# Reshaping a helical minibinder against a CBS-domain protein

The target is a putative bacterial signal transduction protein with CBS domains: MKIREMMTKETRSVSPDTPVIEVAGLMRLHDIGVVPVVEDGRIVGMLTDRDIVLQVVADGDDPRSTVVRDVMSTGSISVNENQEVDEAVALMEKYQVRRLPVLNADSKLVGIVSLGDIAVDVHAGLSGKVLKEVSEPAAPRL

The starting binder has 68 residues in three helices: DDDFFRFVMRNPRFARMFMRVMRAYYRLRRVRRDPRASRAAYDAARRRFRRLLRRFLRNARRAYRRSQ

Predicted starting complex, target first:
């Protein structure tokens, strides 16, 4: 399965200097829980609604003056839409992240792949026909 | 089902175990669809997937029942 078949199509991003309150507004308006952070055309991080709750609200910080750079998960790790889904899972395990930005061949943001969505697909496969097919015994001896 | 899945994904240890199951699952699917893959490659991928899945279910189901 290719990553483009699993990813959520998303081209919205924010800058590291964006106030967190504006990001929360984008999340609410578009019903999204994560946004890539882009600086100078490069992925530099990710910010989730959980990050805002835990890093801003719980700490009593002002979301109007707190900026993305101060609370984002930093990193330039990404995947290409034409890579296999298990390659994305391998990177998520290695770097201990649950989401990766997805790029096209021109290094442009085209989506986000999440561990949650992959896990839903695996769970459905384990309950259905795919598990039966992979559990079948080997061909008879002869 | 959905509650067990959320329990797994909230716990870093069980989430990591499940990620290894996911990787083995997609590798097995890819090997199965590849007409050039040997029977030995298929059998090895199948054994690894089954071993990882069995280990994960045993550990995660036990922990989930205690959390109820």
């Amino acid at each position: 399965m290719k990553i483009r078949e699993m990813m959520t199509k998303e081209t919205r991003s924010v800058s590291p200097d964006t106030p967190v309150i504006e990001v929360a507004g984008l999340m609410r308006l578009h019903d999204i829980g994560v946004v890539p952070v882009v600086e100078d055309g490069r992925i530099v991080g990710m910010l989730t609604d959980r990050d805002i709750v835990l890093q801003v609200v719980a700490d009593g910080d002002d979301p109007r003056s707190t900026v993305v750079r101060d609370v984002m998960s930093t990193g330039s790790i990404s995947v290409n839409e034409n890579q296999e889904v298990d390659e994305a899972v391998a990177l998520m395990e290695k770097y201990q992240v649950r989401r990766l930005p997805v790029l096209n061949a021109d290094s442009k943001l085209v989506g986000i792949v999440s561990l949650g969505d992959i896990a839903v697909d695996v769970h459905a496969g384990l309950s259905g026909k795919v598990l039966k097919e992979v559990s079948e015994p080997a061909a008879p001896r002869l | 089902d959905d509650d067990f899945f959320r329990f797994v994904m909230r716990n870093p240890r069980f989430a990591r175990m499940f990620m290894r199951v996911m990787r083995a699952y997609y590798r097995l699917r890819r090997v199965r669809r590849d007409p050039r893959a040997s029977r030995a490659a298929y059998d090895a991928a199948r054994r690894r997937f089954r071993r990882l899945l069995r280990r994960f279910l045993r550990n995660a189901r036990r922990a989930y029942r205690r959390s109820q």

The site is mostly helical. Its nonpolar middle includes target Val89, Leu115, Ile118, Ala119 and Val122, extending toward Leu126 and Val134. Around it lie the acidic Glu84, Asp86, Glu93, Asp121 and Glu133 and the basic Arg98. Residues numbered above 68 belong to the target, and lower numbers belong to the binder unless marked otherwise.

Every structure and binding change here is a computational prediction, not an experimental observation.

## Design 1

Problem: In helix 2, Ala15 grazes Arg98, Met19 rests on Val89, Glu93 and Leu115, and Arg23 pairs with Glu93. In helix 3, Arg50 hydrogen-bonds to the Ser135 backbone. True or false: A15D+M19L+R23M+R50K strengthens predicted binding.

Solution: True, predicted binding improves, and this becomes the running best. Asp15 forms a salt bridge with Arg98, Leu19 adds Met92, and Lys50 meets Val134. Met23 lies on Val89 and Ala90, while Arg16 picks up Glu93. Better charge pairing and nonpolar packing may both contribute.

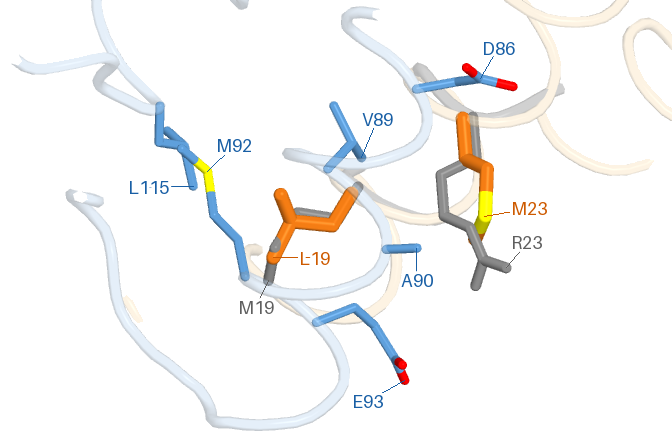
M19L+R23M near Val89, Met92 and Glu93, with old side chains gray, new ones orange and target residues blue. In every panel, a dashed line is a polar contact in that particular model; a bond that most other predictions lack is treated as absent in the text.

## Design 2

Problem: Leu19 contacts Val89, Met92, Glu93 and Leu115, and Tyr42 in helix 3 brushes Glu133. What is the impact of L19G+Y42R?

Solution: Predicted binding strength increases, and both replacements carry forward. Gly19 only grazes Val89, Arg42 has no lasting partner, and Arg16 loses its salt bridge. Phe18, Met23 and Tyr26 gain contacts, but the interface does not clearly explain the improvement.

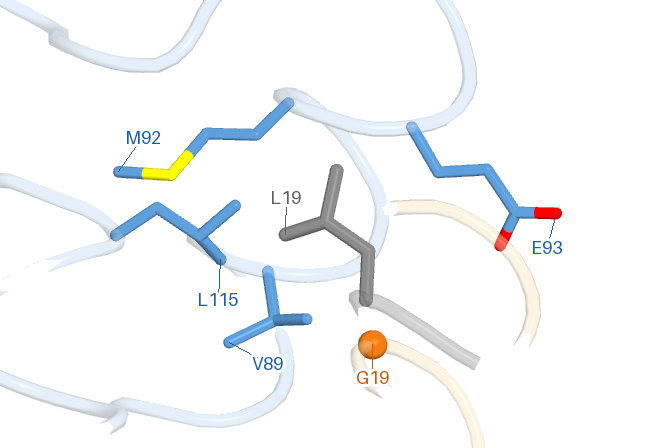
L19G beside Val89, Met92, Glu93 and Leu115.

## Design 3

Problem: Met22 in helix 2 covers Leu115, Ile118, Ala119 and Val122. Among loop residues, Asn11 skims Arg98, while Asp1 and Arg36 make no steady contact. How does D1S+N11R+M22A+R36N rank against the running best?

Solution: They look equivalent in the prediction, so the running best stays. Ala22 reaches only Val89, but Met9 and Phe18 settle onto Leu115, which may compensate for the smaller side chain.

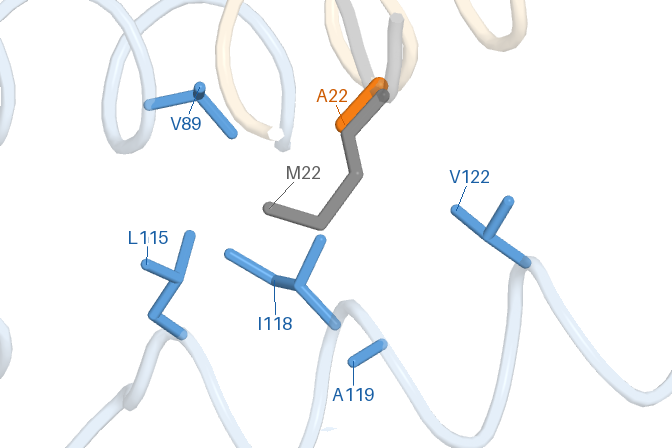
M22A among Val89, Leu115, Ile118, Ala119 and Val122.

## Design 4

Problem: Asn11 skims Arg98, and Phe49 in helix 3 leans on Leu126. Does N11L+F49L retain, exceed or fall short of the running best's predicted binding?

Solution: It is predicted to fall far short. Leu11 still skims Arg98, Leu49 hardly reaches Leu126, and Met9 loses its backbone hydrogen bond to Arg98. A loosened helix 1 may be responsible, though neither replacement is tested alone.

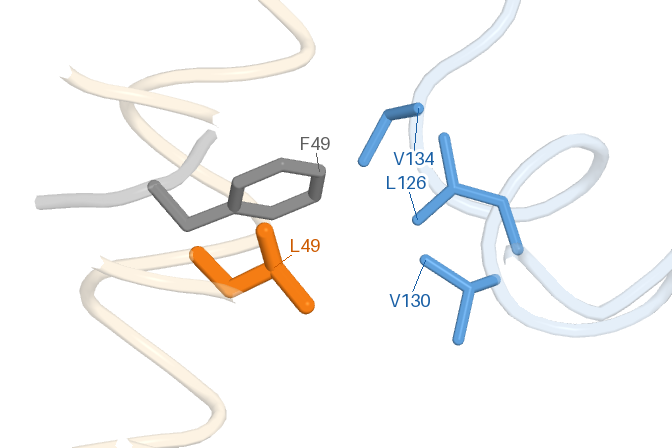
F49L near Leu126, Val130 and Val134.

## Design 5

Problem: Arg30 in helix 2 forms salt bridges with Glu84 and Asp86. In helix 3, Phe49 and Leu53 touch Leu126, and Arg46 has no steady partner. Does the binder do better with R30N+R46E+F49Q+L53F?

Solution: No, predicted binding is far worse. Phe53 keeps Leu126, but Asn30 and Gln49 make only faint contact. Losing both charge pairing and nonpolar packing is a plausible cause.

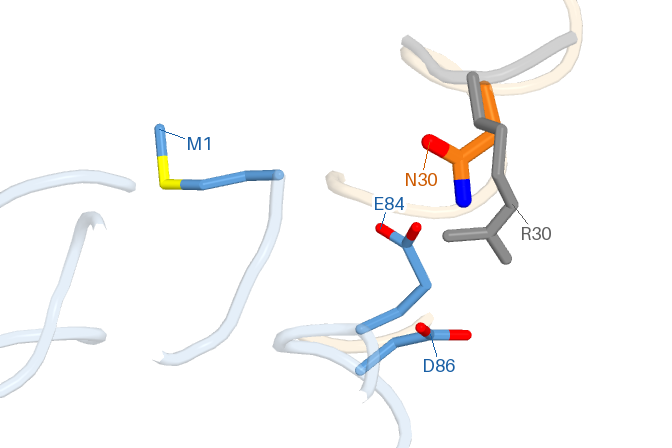
R30N beside target Met1, Glu84 and Asp86.

## Design 6

Problem: Met23 lies against Asp86, Val89 and Ala90, while binder Arg6 in helix 1 has no stable contact. True or false: R6Y+M23A strengthens predicted binding.

Solution: False; modelled binding gets much weaker. Ala23 keeps only Val89, and Phe18 loses Val122. Since Tyr6 also stays off the target, the shortened side chain at 23 is the likelier cause.

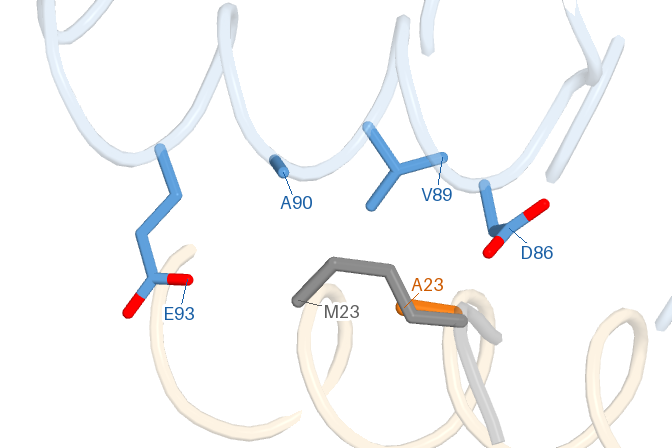
M23A near Asp86, Val89, Ala90 and Glu93.

## Design 7

Problem: Along helix 2, Met23 covers Val89 and Ala90, Arg27 pairs with Asp86, and Arg32 brushes Glu133. Arg54 in helix 3 lacks a steady partner. How does M23N+R27K+R32G+R54F affect binding?

Solution: Predicted strength decreases sharply. The binder cannot be placed reliably, so its contacts are unknown. Polar asparagine may suit the nonpolar patch poorly, and glycine may destabilize the helix.

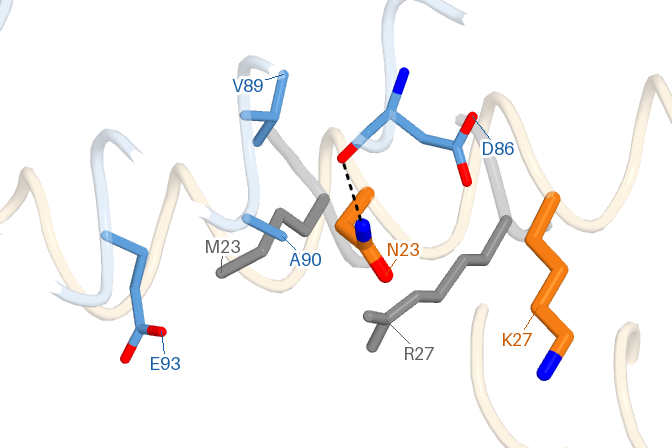
M23N+R27K with Asp86, Val89, Ala90 and Glu93.

## Design 8

Problem: Phe18 and Met22 in helix 2 share Ala119 and Val122, and Met22 also reaches Leu115 and Ile118. Which is expected to bind more strongly, F18M+M22A or the running best?

Solution: The running best is predicted to be stronger. Met18 contacts Leu115 and Ala119, while Ala22 scarcely meets the target. Because design 3 tolerates M22A, a small residue at 22 may depend on the ring at 18.

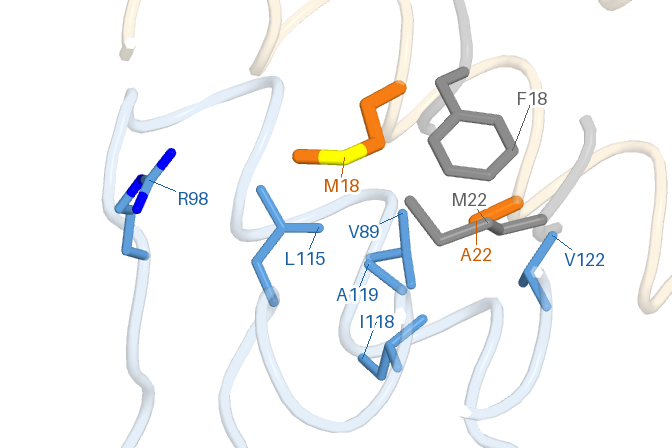
F18M+M22A around Val89, Leu115, Ala119 and Val122.

## Design 9

Problem: Met23 rests on Asp86, Val89 and Ala90. Asp2, Arg32 and Lys50 graze His123, Glu133 and Val134, respectively. Does D2N+M23Y+R32Q+K50R match, exceed or fall short of the running best?

Solution: Its computed binding falls short. Arg50 reaches Glu136, but Tyr23 loses Val89. Tyrosine's hydroxyl may favor a less snug position, although the other replacements cloud the comparison.

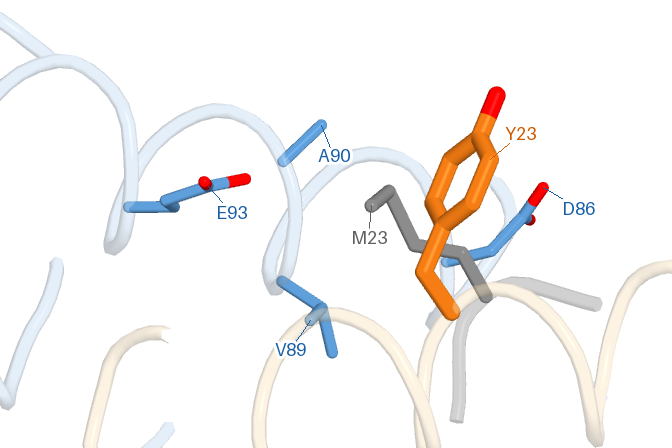
M23Y beside Asp86, Val89, Ala90 and Glu93.

## Design 10

Problem: Phe18 covers Ala119 and Val122, and Met23 covers Val89 and Ala90. Arg29 pairs with Asp121, and Arg30 with Glu84 and Asp86. Is binding better with F18L+M23I+R29F+R30A?

Solution: No, it is predicted to be worse. Ile23 preserves the methionine's contacts, but Leu18 merely brushes Ala119, and Phe29 and Ala30 disengage. The lost ring at 18 and the lost salt bridges are the likely costs.

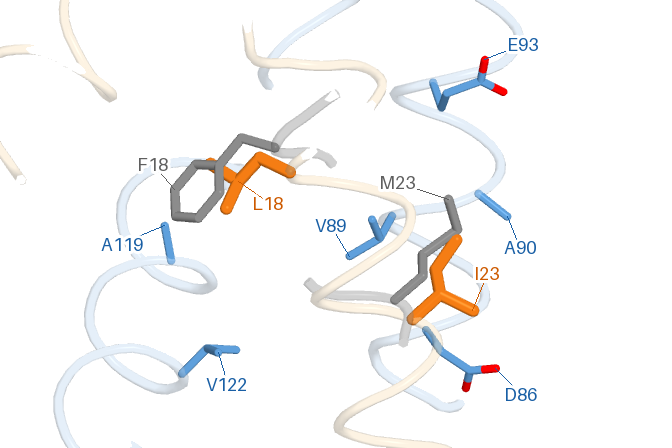
F18L+M23I near Val89, Ala90, Ala119 and Val122.

## Design 11

Problem: Asp15 pairs with Arg98 and touches Leu115, while Met23 sits on Asp86, Val89 and Ala90. True or false: D15I+M23A strengthens predicted binding.

Solution: False; predicted binding is far weaker, and no dependable arrangement of the complex emerges. Isoleucine cannot form a salt bridge, and alanine at 23 again accompanies a large drop, so both may matter.

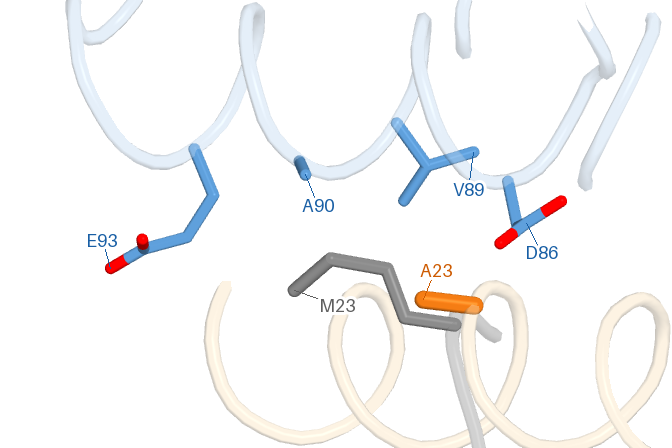
M23A with Asp86, Val89, Ala90 and Glu93.

## Design 12

Problem: Phe5 in helix 1 contacts Ala119, Val120 and His123. Arg30 pairs with Glu84 and Asp86, Arg32 skims Glu133, and Leu53 touches Leu126. What does F5Y+R30M+R32T+L53F do to binding?

Solution: Computed strength decreases greatly, and the pose is too uncertain to read contacts from. As in designs 5 and 10, position 30 loses its positive charge, which may be part of the reason.

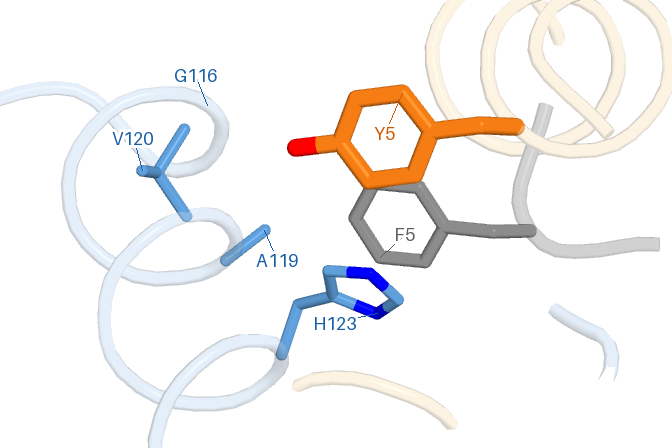
F5Y beside Gly116, Ala119, Val120 and His123.

## Design 13

Problem: Gly19 grazes Val89, and Met22 covers Leu115, Ile118, Ala119 and Val122. In helix 3, Phe49 touches Leu126 and Arg61 has no steady contact. How does G19L+M22A+F49L+R61E rank against the running best?

Solution: The variant appears stronger in the prediction and becomes the running best. Leu19 regains Val89, Met92, Glu93 and Leu115, Ala22 meets Val89, and Leu49 shifts to Val134. Phe18 spreads onto Leu115 and Ile118. Shrinking residue 22 may make room for Leu19 and Phe18. F49L, also present in design 4, is evidently tolerable in this combination.

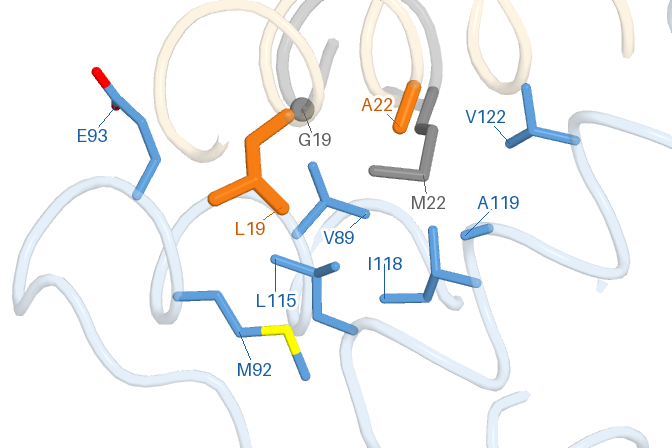
G19L+M22A among Val89, Met92, Leu115 and Ile118.

## Design 14

Problem: Tyr26 in helix 2 nestles against Val85, Val89 and Val122 and hydrogen-bonds to Asp121. Arg30 pairs with Asp86. Does Y26Q+R30D equal, exceed or fall short of the new running best?

Solution: Its predicted binding falls short. Gln26 touches only Val85 and Asp86, and Asp30 brings negative charge close to Glu84 and Asp86. Repulsion probably compounds the loss of the ring and its hydrogen bond.

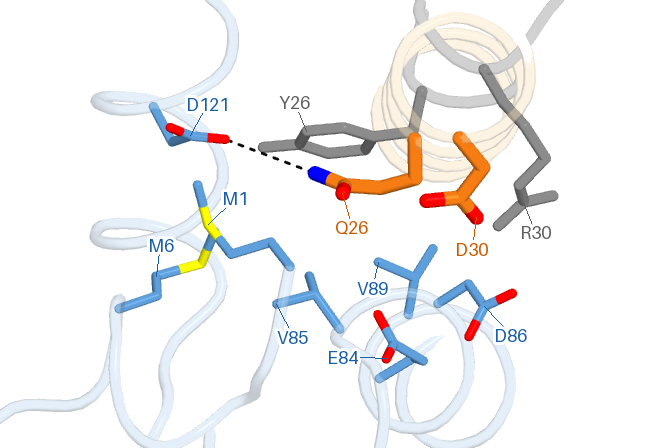
Y26Q+R30D near Glu84, Val85, Asp86 and Asp121.

## Design 15

Problem: Leu19 contacts Val89, Met92, Glu93 and Leu115, and Arg30 pairs with Asp86. Asn11 skims Arg98, and Arg33 skims target Met1. Does N11Y+L19R+R30N+R33N bind better?

Solution: No, it is modelled as far worse. Arg19 keeps the leucine's partners and adds a salt bridge to Glu93, but Asn30 cannot keep the one to Asp86. Met23 loses Ala90 and Tyr26 loses Val89, suggesting that disturbed packing adds to the cost.

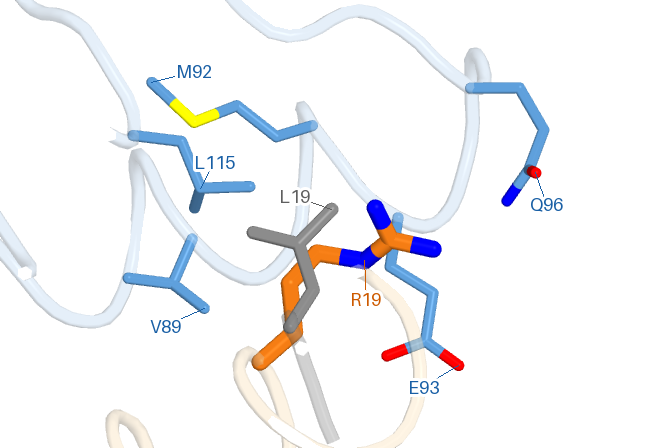
L19R beside Val89, Met92, Glu93 and Leu115.

## Design 16

Problem: Asp15 pairs with Arg98, while Leu19, Ala22 and Met23 surround Val89. True or false: D15L+L19M+A22M+M23R strengthens predicted binding.

Solution: False; computed binding gets weaker. Met19 keeps the same partners, Met22 reaches further, and Arg23 pairs with Glu93. However, Leu15 gives up Arg98, and Phe18 loses Leu115 and Ile118. The missing salt bridge and crowding of Phe18 may outweigh the gains.

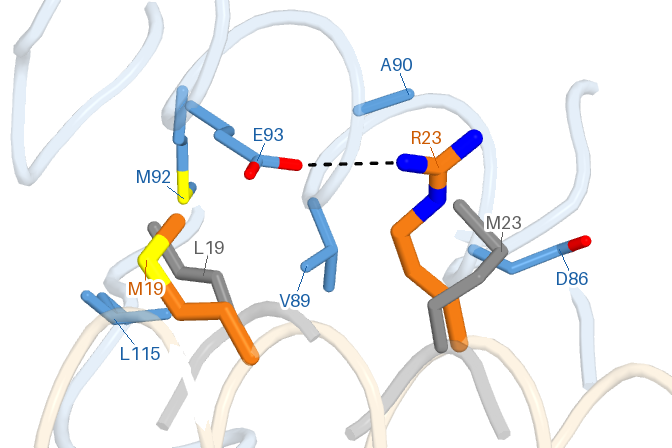
L19M+M23R around Val89, Ala90, Met92 and Glu93.

## Design 17

Problem: Early in helix 2, Pro12 brushes Arg98, and Arg16 pairs with Glu93 and touches Gln96. Ala22 meets Val89, and Leu49 meets Val134. What is the impact of P12D+R16K+A22Y+L49Y?

Solution: Predicted strength drops steeply, with no trustworthy placement of the binder. Tyrosine may be too bulky at 22, but there are no contacts to confirm this.

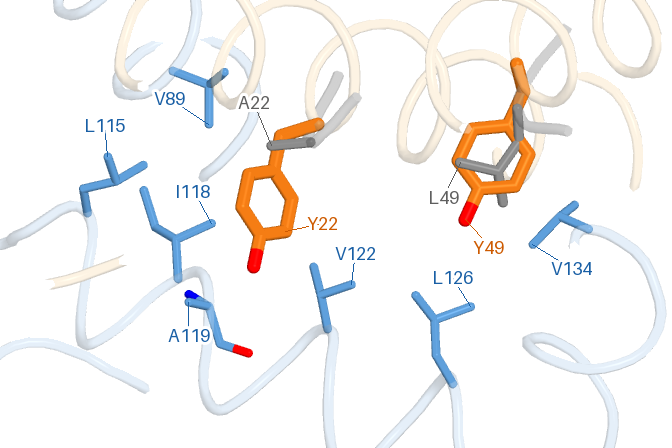
A22Y+L49Y with Val89, Ile118, Leu126 and Val134.

## Design 18

Problem: Leu19 contacts Val89, Met92, Glu93 and Leu115. Tyr26 lies on Val85, Val89 and Val122 and hydrogen-bonds to Asp121. Which ranks higher, L19I+Y26L or the running best?

Solution: The running best is expected to bind more strongly. Ile19 misses Met92, Leu26 reaches only Val85 and Asp86, and Arg29 loses its salt bridge to Asp121. Together with design 14, this suggests that tyrosine's reach and hydroxyl are useful at 26.

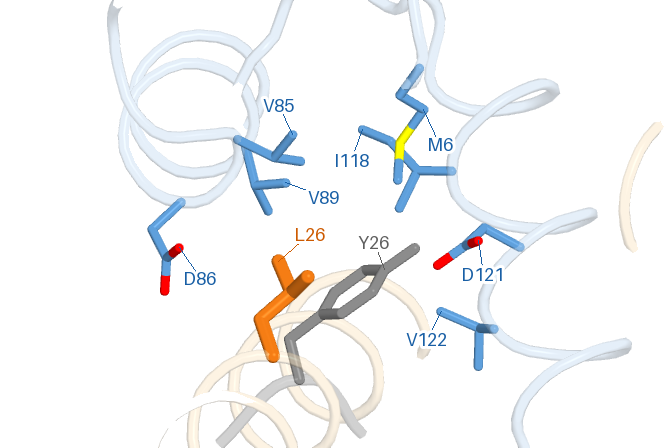
Y26L near Val85, Asp86, Asp121 and Val122.

## Design 19

Problem: Met23 rests on Asp86, Val89 and Ala90, and Arg29 pairs with Asp121. Does M23F+R29D retain, exceed or fall short of the running best's predicted binding?

Solution: It is predicted to retain it, and the running best stays. Phe23 keeps the methionine's partners, while Asp29 only grazes target Met1. Either the salt bridge at 29 is dispensable or the new ring offsets its loss.

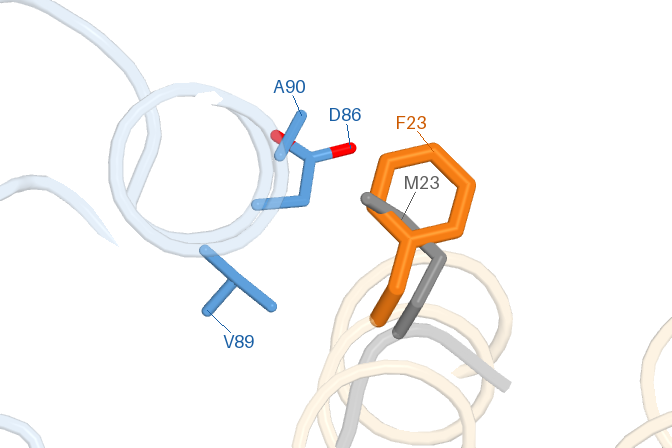
M23F beside Asp86, Val89 and Ala90.

## What does this target want from a binder?

Design 13 is the best overall, with predicted binding far better than the start. It carries A15D+M19L+M22A+R23M+Y42R+F49L+R50K+R61E.

Its sequence is: DDDFFRFVMRNPRFDRMFLRVAMAYYRLRRVRRDPRASRAARDAARRRLKRLLRRFLRNAERAYRRSQ

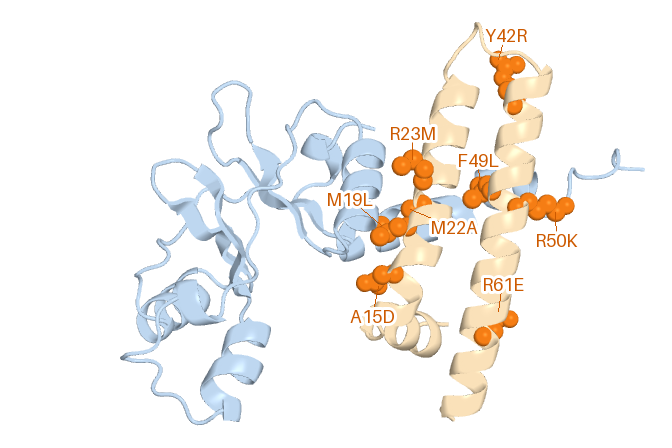
The final complex, with the target pale blue, the binder pale orange and side chains that differ from the start as orange spheres.

The predictions favor a nonpolar face on helix 2, with Phe18 over Leu115, Ile118, Ala119 and Val122, methionine or perhaps phenylalanine at 23 over Val89 and Ala90, and Tyr26 reaching Asp121. Positions 19 and 22 seem to share space, doing best with one large and one small side chain, preferably Leu19 with Ala22. Phe5 and Met9 support one flank, and Leu49 and Leu53 the other.

Around this face they favor complementary charges: Asp15 for Arg98, Arg16 for Glu93 and Arg30 for Asp86. Arg29 appears more negotiable.

They disfavor designs with alanine or a polar residue at 23, a neutral or acidic residue at 30, arginine at 19, tyrosine at 22, or the loss of Asp15, Phe18 or Tyr26. Since every design combines several replacements, these preferences are inferences from the pattern of predictions.